Editing a minibinder against archease

The target was archease from an Ignavibacteria bacterium, possibly a single domain of the full protein. The site centred on an exposed beta strand, with a helix on one side and further strands on the other.

Target sequence: MDNNTKYRFLEHTADIAVEVRGETLEELFNNSAQAWLEAVLGGDFVPYINDVKDVTLRELSSEELLVGFLSELNYLLFVHRWIPARVSGLTIEKDGDELLLIARLEGEEFSIERHSLKEEIKAVTFHNMNIVKQNNEFVTRIVFDI

Starting binder, 87 residues: GSYELGGNPIIINLPPDVSYELMVEAARKYSSRRASVISVSRRLGDDAYAKIHVRYRDEEVAEEVVEKIVEFFRERGIEVSVEYERQ

All structures were predictions, and every outcome came from a computed assessment of the interface, not a measurement. Each trial modified the baseline, meaning the best design so far. Residues belong to the binder unless marked as the target's.

At the start, the binder's second strand formed backbone hydrogen bonds with target Asp54 and Thr56. Its first helix lay over target Asp54, Leu100 and Ile102, while Tyr3 and Arg55 reached the target helix.

Trial 1 made S32N and Y49F. Ser32, in a loop, grazed target Arg58, and Tyr49, on the third strand, grazed target Lys53. Predicted affinity was lower, and the starting design stayed. The variant could not be placed reliably, so no contacts explained the loss.

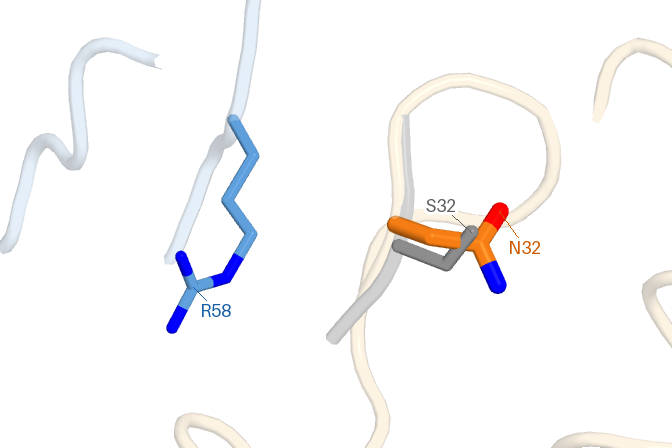
S32N is shown near target Arg58, with the old side chain gray, the new one orange and target residues blue. Only one of the repeated predictions is pictured each time, with dashes for its possible hydrogen bonds; the discussion ignores those that don't recur across predictions.

Trial 2 combined Y20H and V40A. Tyr20, on the first helix, hydrogen-bonded to the side chain and backbone of target Asp54, and Val40 paired with that residue from the second strand. Predicted affinity was much higher, and this became the baseline. His20 kept a hydrogen bond to target Asp54 and also touched target Val52, while Ala40 lay against target Lys53. The strand pairing rearranged, with Ile38 losing its bonds to target Thr56. A smaller side chain at 40 may have let the strands settle together, though neither edit was tested alone.

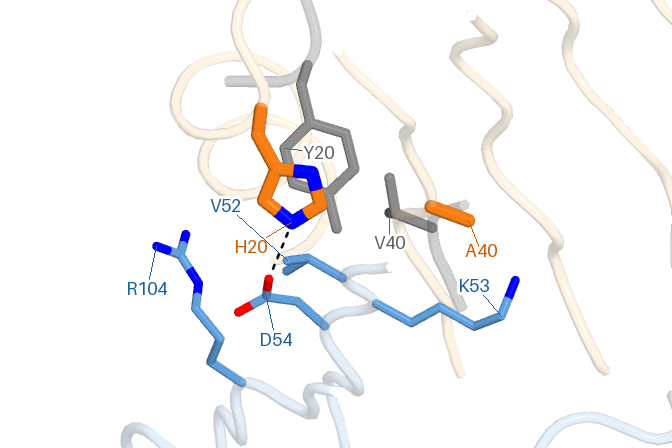
Y20H and V40A are shown with target Val52, Lys53, Asp54 and Arg104.

Trial 3 made E21S and A40P. Glu21, on the first helix, formed a salt bridge with target Arg104, and Ala40 touched target Lys53. The pair gave much lower predicted affinity and was dropped. Ser21 had no lasting contact, Pro40 only brushed target Lys53, and the binder shifted. Either the lost charge pair or the proline, which lacks the amide hydrogen used in strand pairing, could have been responsible.

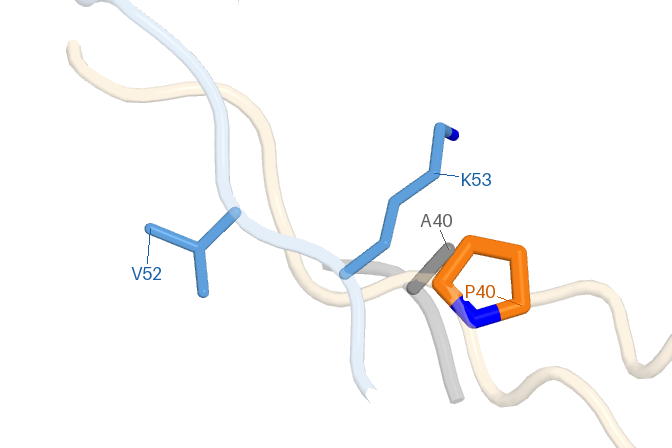
A40P is shown with target Val52 and Lys53.

Trial 4 applied H20L and A40V, changing the histidine bonded to target Asp54 and the alanine beside target Lys53. Predicted affinity fell far below the baseline, and no dependable complex emerged. Leucine's side chain cannot hydrogen-bond, and valine restored bulk on the strand, so both were plausible causes.

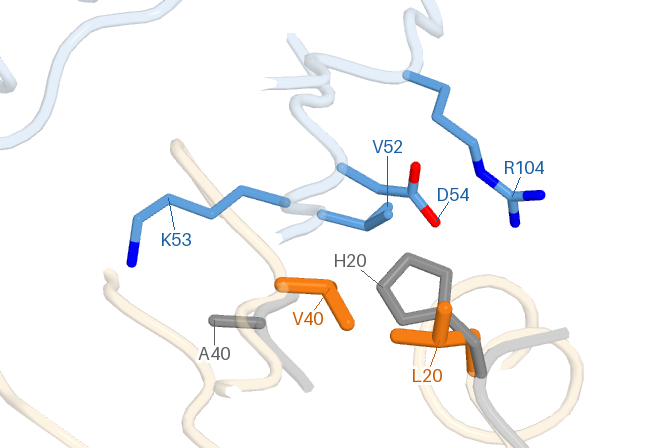
H20L and A40V are shown with target Val52, Lys53, Asp54 and Arg104.

Trial 5 made H20Y, R28F and R55K. His20 bonded to target Asp54. Arg28, on the first helix, formed a salt bridge with target Glu93 and lay across target Leu100 and Ile102, while Arg55, on the third strand, paired with target Glu72 and touched target Tyr75. Predicted affinity was much lower, and the baseline held. The binding geometry was uncertain, but arginine offers both a charged tip and a long stem for packing, which the replacements may have failed to match.

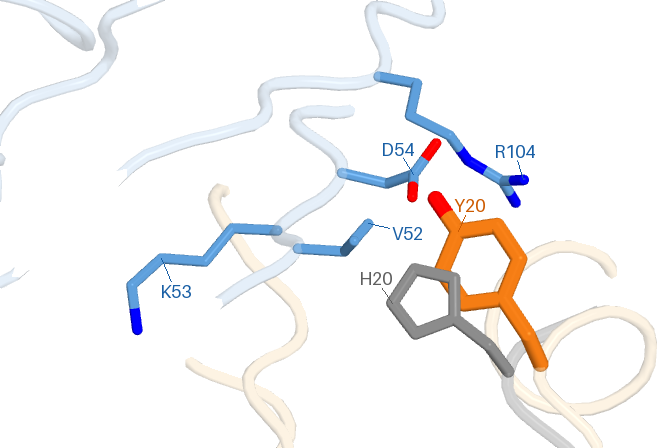
H20Y is shown with target Val52, Lys53, Asp54 and Arg104, the variant overlaid on the earlier design's pose.

Trial 6 combined S31Y, S39Y and Y49F. Ser31, in a loop, hydrogen-bonded to target Arg58, Ser39 paired with the backbone of target Asp54, and Tyr49 skimmed target Asp51 and Lys53. With much lower predicted affinity, the variant was discarded. It had no trustworthy placement, though two large rings in place of serines might have crowded the interface.

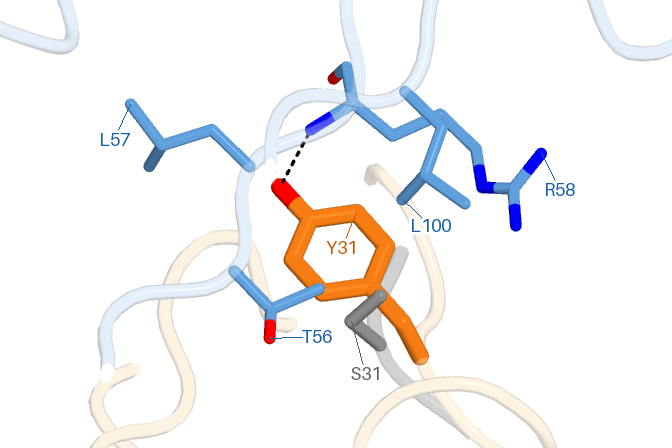
S31Y is shown with target Thr56, Leu57, Arg58 and Leu100.

Trial 7 made S41A and R42M on the second strand. Ser41 paired with the backbone of target Val52, and Arg42 formed a salt bridge with target Asp51. Predicted affinity was about the same, so the baseline stayed. Ala41 made only glancing contacts, while Met42 still rested on target Asp51. That salt bridge therefore seemed dispensable.

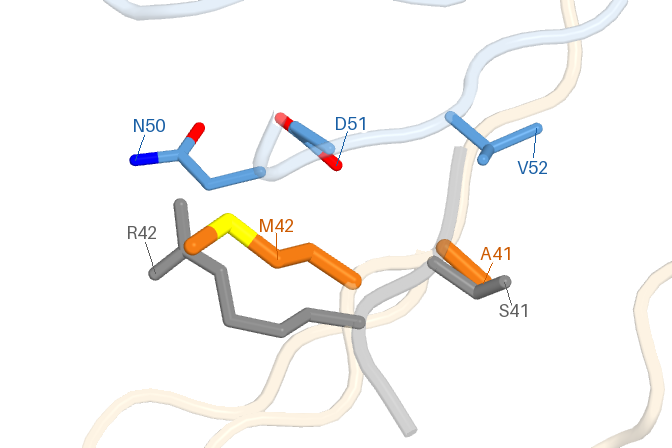
R42M and S41A are shown with target Asn50, Asp51 and Val52.

Trial 8 introduced S2W, R28L and R33I. Ser2 brushed the target stretch from Ala123 to Phe126, Arg28 paired with target Glu93, and Arg33, in a loop, lay against target Arg58, Leu60 and Glu98. Predicted affinity came out far lower, and the edits were dropped. No reliable arrangement was found. As in trial 5, a hydrophobic residue at 28 could not supply the salt bridge, but the accompanying edits left the cause open.

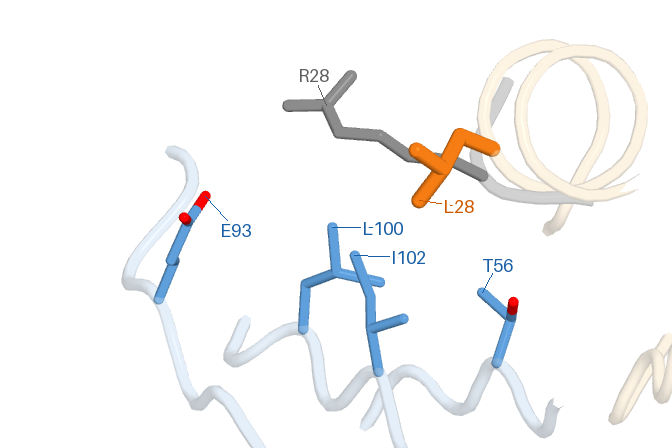
R28L is shown with target Thr56, Glu93, Leu100 and Ile102.

Trial 9 made V37S and S39T, at second-strand positions whose backbones paired with target Thr56 and Asp54, respectively. Much higher predicted affinity made this the new baseline. Ser37 hydrogen-bonded to target Glu72 and touched target Leu57, and Thr39 nestled against target Lys53 and Val55. The backbone bonds passed to Ile38 and Ala40. A hydroxyl probably suited the nearby carboxylate, while threonine, which favors strands, added a methyl group for packing. Their separate contributions remained unknown.

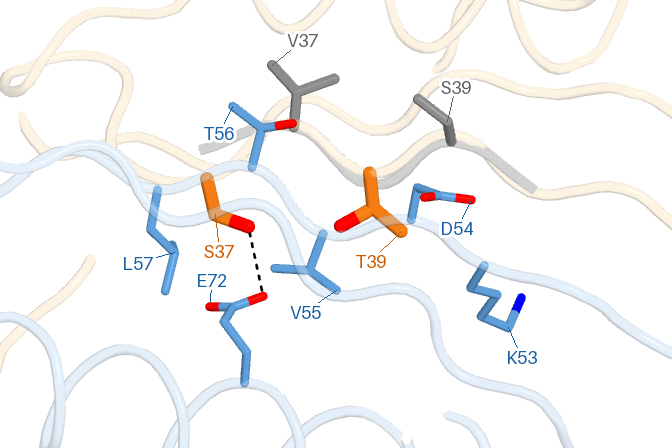
V37S and S39T are shown with target Lys53 through Leu57 and Glu72.

Trial 10 combined V24W and T39I. Val24, on the first helix, rested on target Asp54, and Thr39 on target Lys53 and Val55. Predicted affinity was much lower, and neither edit was kept. Trp24 reached target Ile102 and Ile39 paired with target Asp54, but Ser37 lost its hold on target Glu72. The larger side chains may have disturbed the strand's fit even while making new contacts.

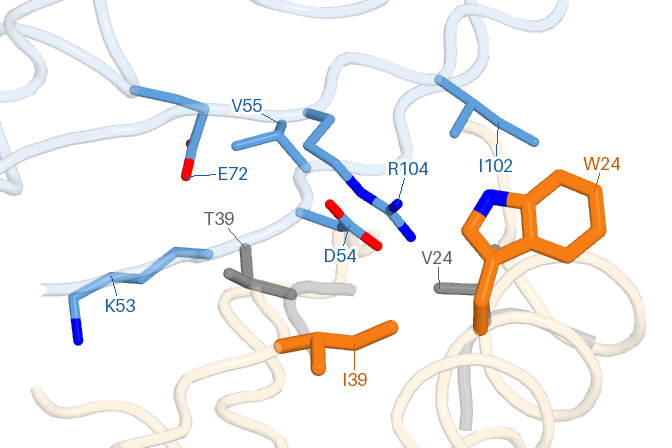
T39I and V24W are shown with target Lys53, Asp54, Val55, Glu72, Ile102 and Arg104.

Trial 11 made two loop edits, P9R and R33Y. Pro9 grazed target Tyr75, while Arg33 formed a salt bridge with target Glu59 and touched target Leu60. The variant had lower predicted affinity and was set aside. Arg9 gained a salt bridge to target Glu72, and Tyr33 lay against target Glu59 and Leu60. Losing the charge pair at 33, along with one between Arg43 and target Asp51, may have outweighed the gains.

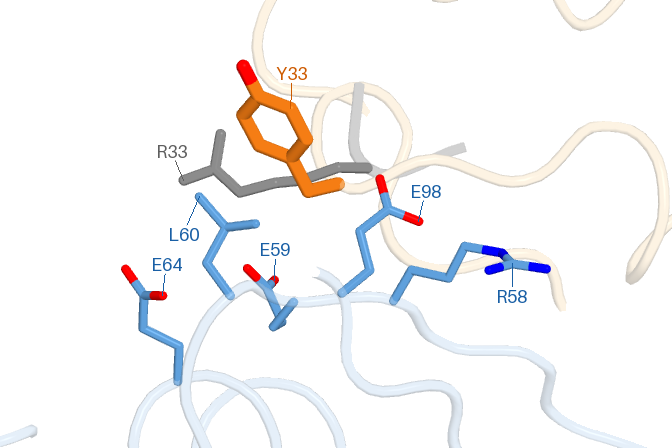
R33Y is shown with target Arg58, Glu59, Leu60, Glu64 and Glu98.

Trial 12 made S19D, H20Y and R42L. Ser19, in a loop, had no lasting contact, His20 touched target Val52 and bonded to target Asp54, and Arg42 now paired with the backbone of target Val52. Predicted affinity was higher, and all three edits entered the baseline. Asp19 stayed off the target, Tyr20 added a bond to the backbone of target Asp54, and Leu42 kept its pairing while also packing against target Val52. Both additions plausibly helped. Tyrosine's return also suggested that V40A had mattered in trial 2, and the arginine edits in trial 5.

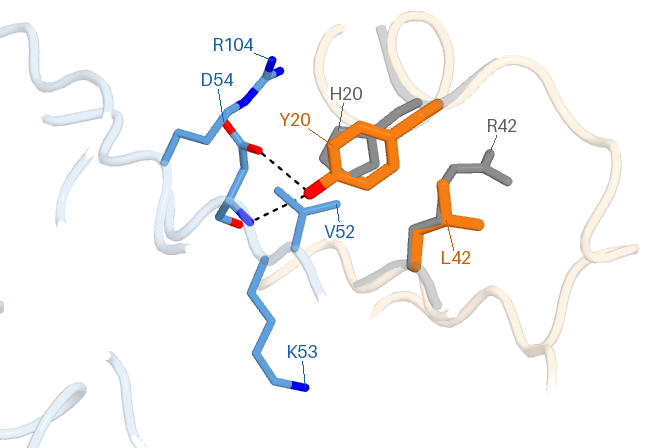
H20Y and R42L are shown with target Val52, Lys53, Asp54 and Arg104.

Trial 13 placed G7E and L44A in loops. Gly7 had no persistent contact, and Leu44 brushed target Asn50. Predicted affinity hardly moved, leaving the baseline in place. Glu7 touched target Tyr75 and made a backbone hydrogen bond with it, apparently to little benefit.

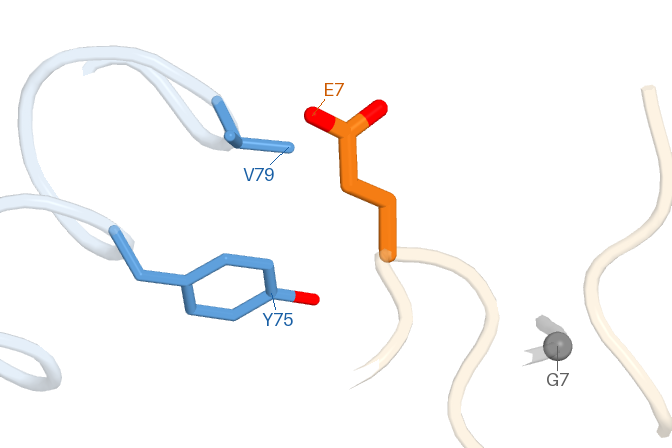
G7E is shown with target Tyr75 and Val79, the old binder overlaid on the new pose.

Trial 14 joined G7E with Y30F in the first helix and A35I in a loop. None of the old residues touched the target consistently. Predicted affinity was essentially unchanged, and the edits were not kept. The replacements also lacked stable contacts, which probably explained the result, although Tyr3 lost its packing against target Gly68 and Ser71.

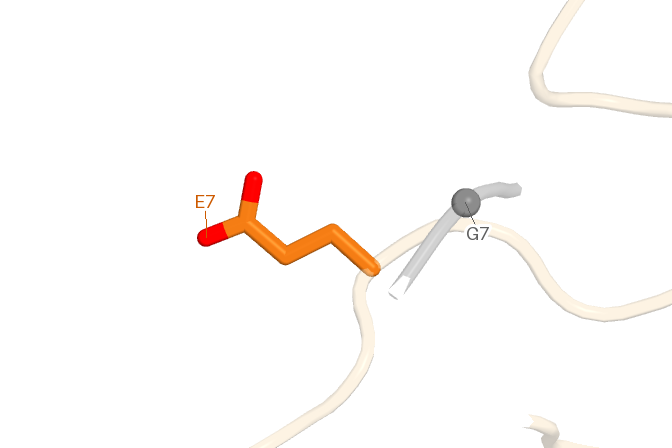
G7E is shown with the old binder overlaid on the new pose and no target residue near enough to draw.

Trial 15 made the loop edits P9A and V80A. Pro9 skimmed target Tyr75, and Val80 had no regular partner. The baseline stayed, since predicted affinity was similar. Ala9 remained a marginal contact. Thr39 gained a hydrogen bond to target Glu72 as Ser37 and Arg55 lost packing there, perhaps an even exchange.

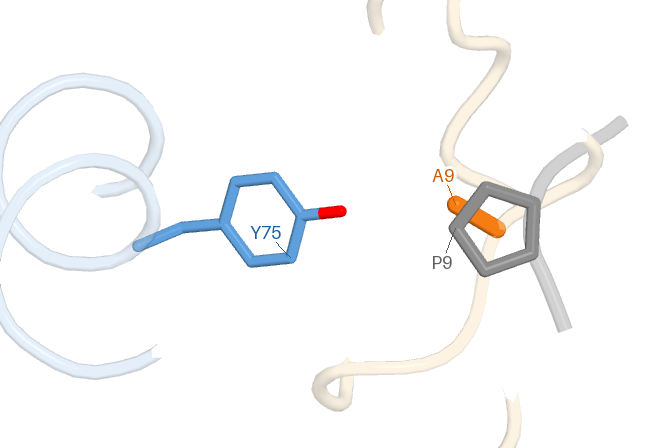
P9A is shown with target Tyr75.

Trial 16 paired P9A with Y49F, changing light contacts with target Tyr75 and with target Asp51 and Lys53, respectively. Predicted affinity stayed level, and neither edit was adopted. Ala9 still grazed target Tyr75, while Phe49 had no consistent contact. The hydroxyl of Tyr49 thus seemed unimportant here, pointing tentatively to the serine edits in trials 1 and 6.

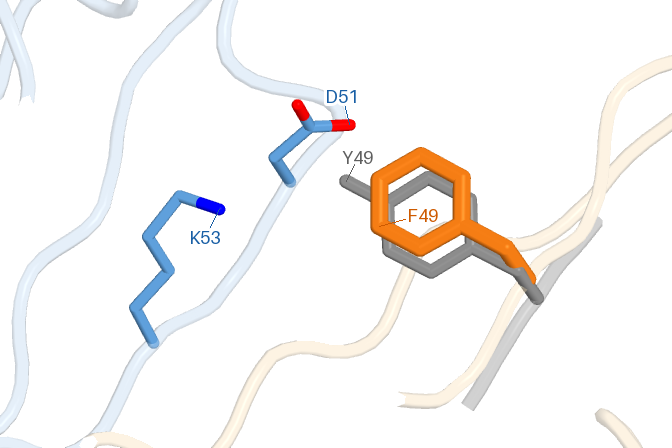
Y49F is shown with target Asp51 and Lys53.

Trial 17 combined G7E and P9A, where Gly7 lacked a partner and Pro9 brushed target Tyr75. There was no appreciable change in predicted affinity, and the baseline held. Glu7 now touched target Val79. Its varying contacts across trials suggested that this loop was not an anchor.

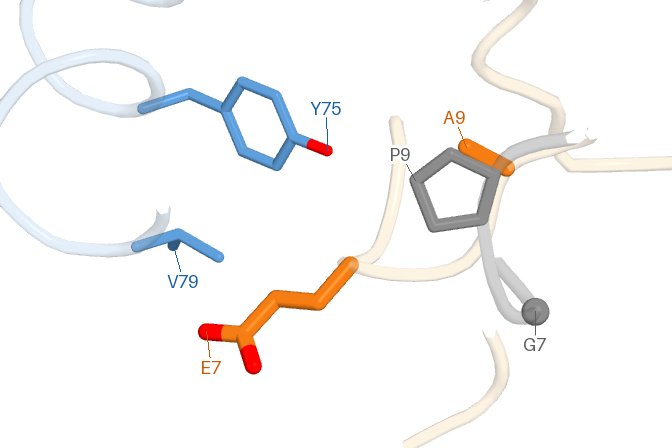
G7E and P9A are shown with target Tyr75 and Val79, the old binder overlaid on the new pose.

Trial 18 made S2R and A40L. Ser2, near the chain's start, grazed target Phe126, and Ala40 paired with target Asp54. Predicted affinity was much lower, so both were dropped. Arg2 made only faint contacts. Leu40 kept the backbone bond and pressed against target Asp54, but Val24 lost its contact there, and Thr39 left target Val55. The extra bulk probably displaced these neighbors.

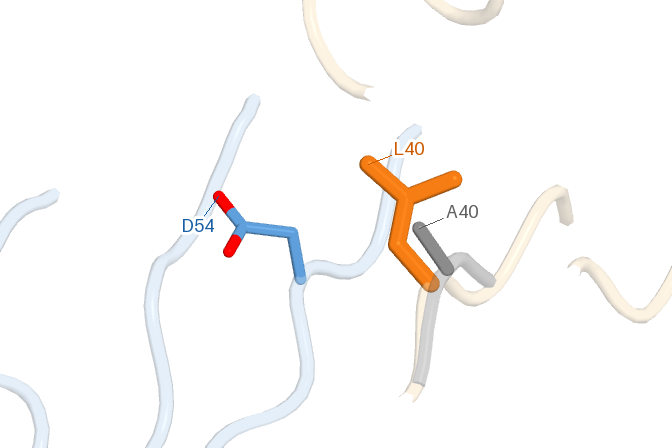
A40L is shown with target Asp54.

Trial 19 introduced G1E, Y3R and Y20P. Gly1 brushed target Phe126. Tyr3 lay on target Val67, Gly68 and Ser71 and bonded to target Glu72, while Tyr20 held target Val52 and Asp54. The variant showed far lower predicted affinity and was discarded. Glu1 remained peripheral, Arg3 turned to salt bridges with target Glu59 and Glu64, and Pro20 made no lasting contact. The new charge pairs apparently could not replace the two tyrosines' packing and hydrogen bonds.

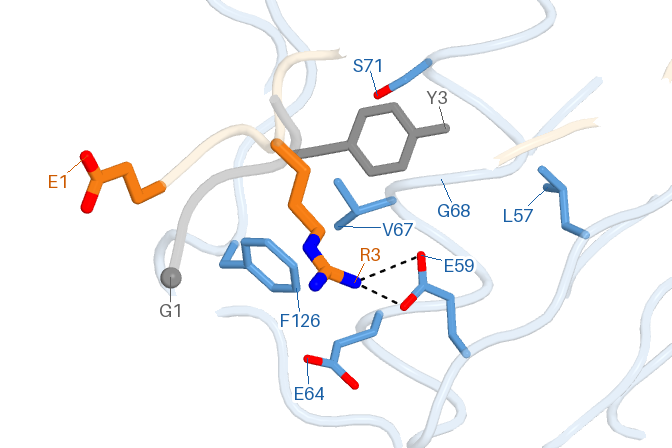
Y3R and G1E are shown with target Leu57, Glu59, Glu64, Val67, Gly68, Ser71 and Phe126.

The best design came from trial 12, with much higher predicted affinity than the start and a confidently modelled interface. It carried S19D, V37S, S39T, V40A and R42L, and position 20 had returned to tyrosine.

Final sequence: GSYELGGNPIIINLPPDVDYELMVEAARKYSSRRASSITASLRLGDDAYAKIHVRYRDEEVAEEVVEKIVEFFRERGIEVSVEYERQ

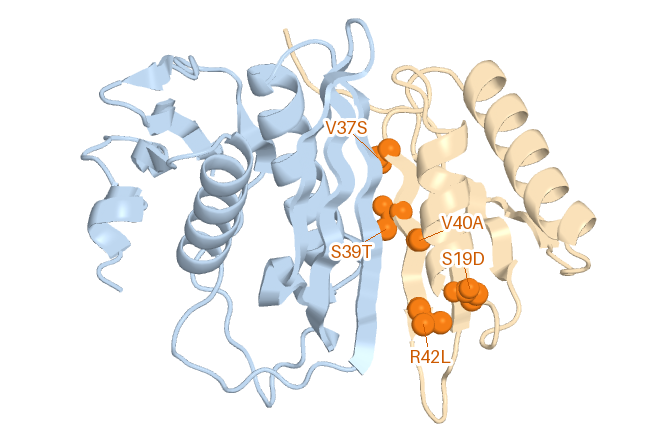
The whole final complex is shown with the target pale blue, the binder pale orange and side chains that differ from the start as orange spheres.

Overall, the predictions favored a binder strand paired through positions 38, 40 and 42 with the backbones of target Thr56, Asp54 and Val52. Along it, they favored a small hydroxyl side chain at 37 facing target Glu72, threonine at 39 and alanine at 40, while 42 accepted a hydrophobic residue. Position 20 suited a hydrogen-bonding ring, tyrosine or histidine, over target Asp54.

Around that core, the favored design kept Tyr3 against the target helix, a compact Val24, and Ser31 bonded to target Arg58. It also matched charges, pairing Glu21 with target Arg104, Arg28 with target Glu93, Arg43 with target Asp51 and Glu109, Arg55 with target Glu72, and Arg57 with target Glu59.

The predictions disfavored variants with bulk or proline at 40, large side chains at 24, 31 or 39, no hydrogen-bonding side chain at 20, or replacements for Arg28, Arg33 or Arg55. Extra loop contacts from positions 7 and 9 brought no evident gain. Because every trial combined edits, each preference for a single position remained an inference.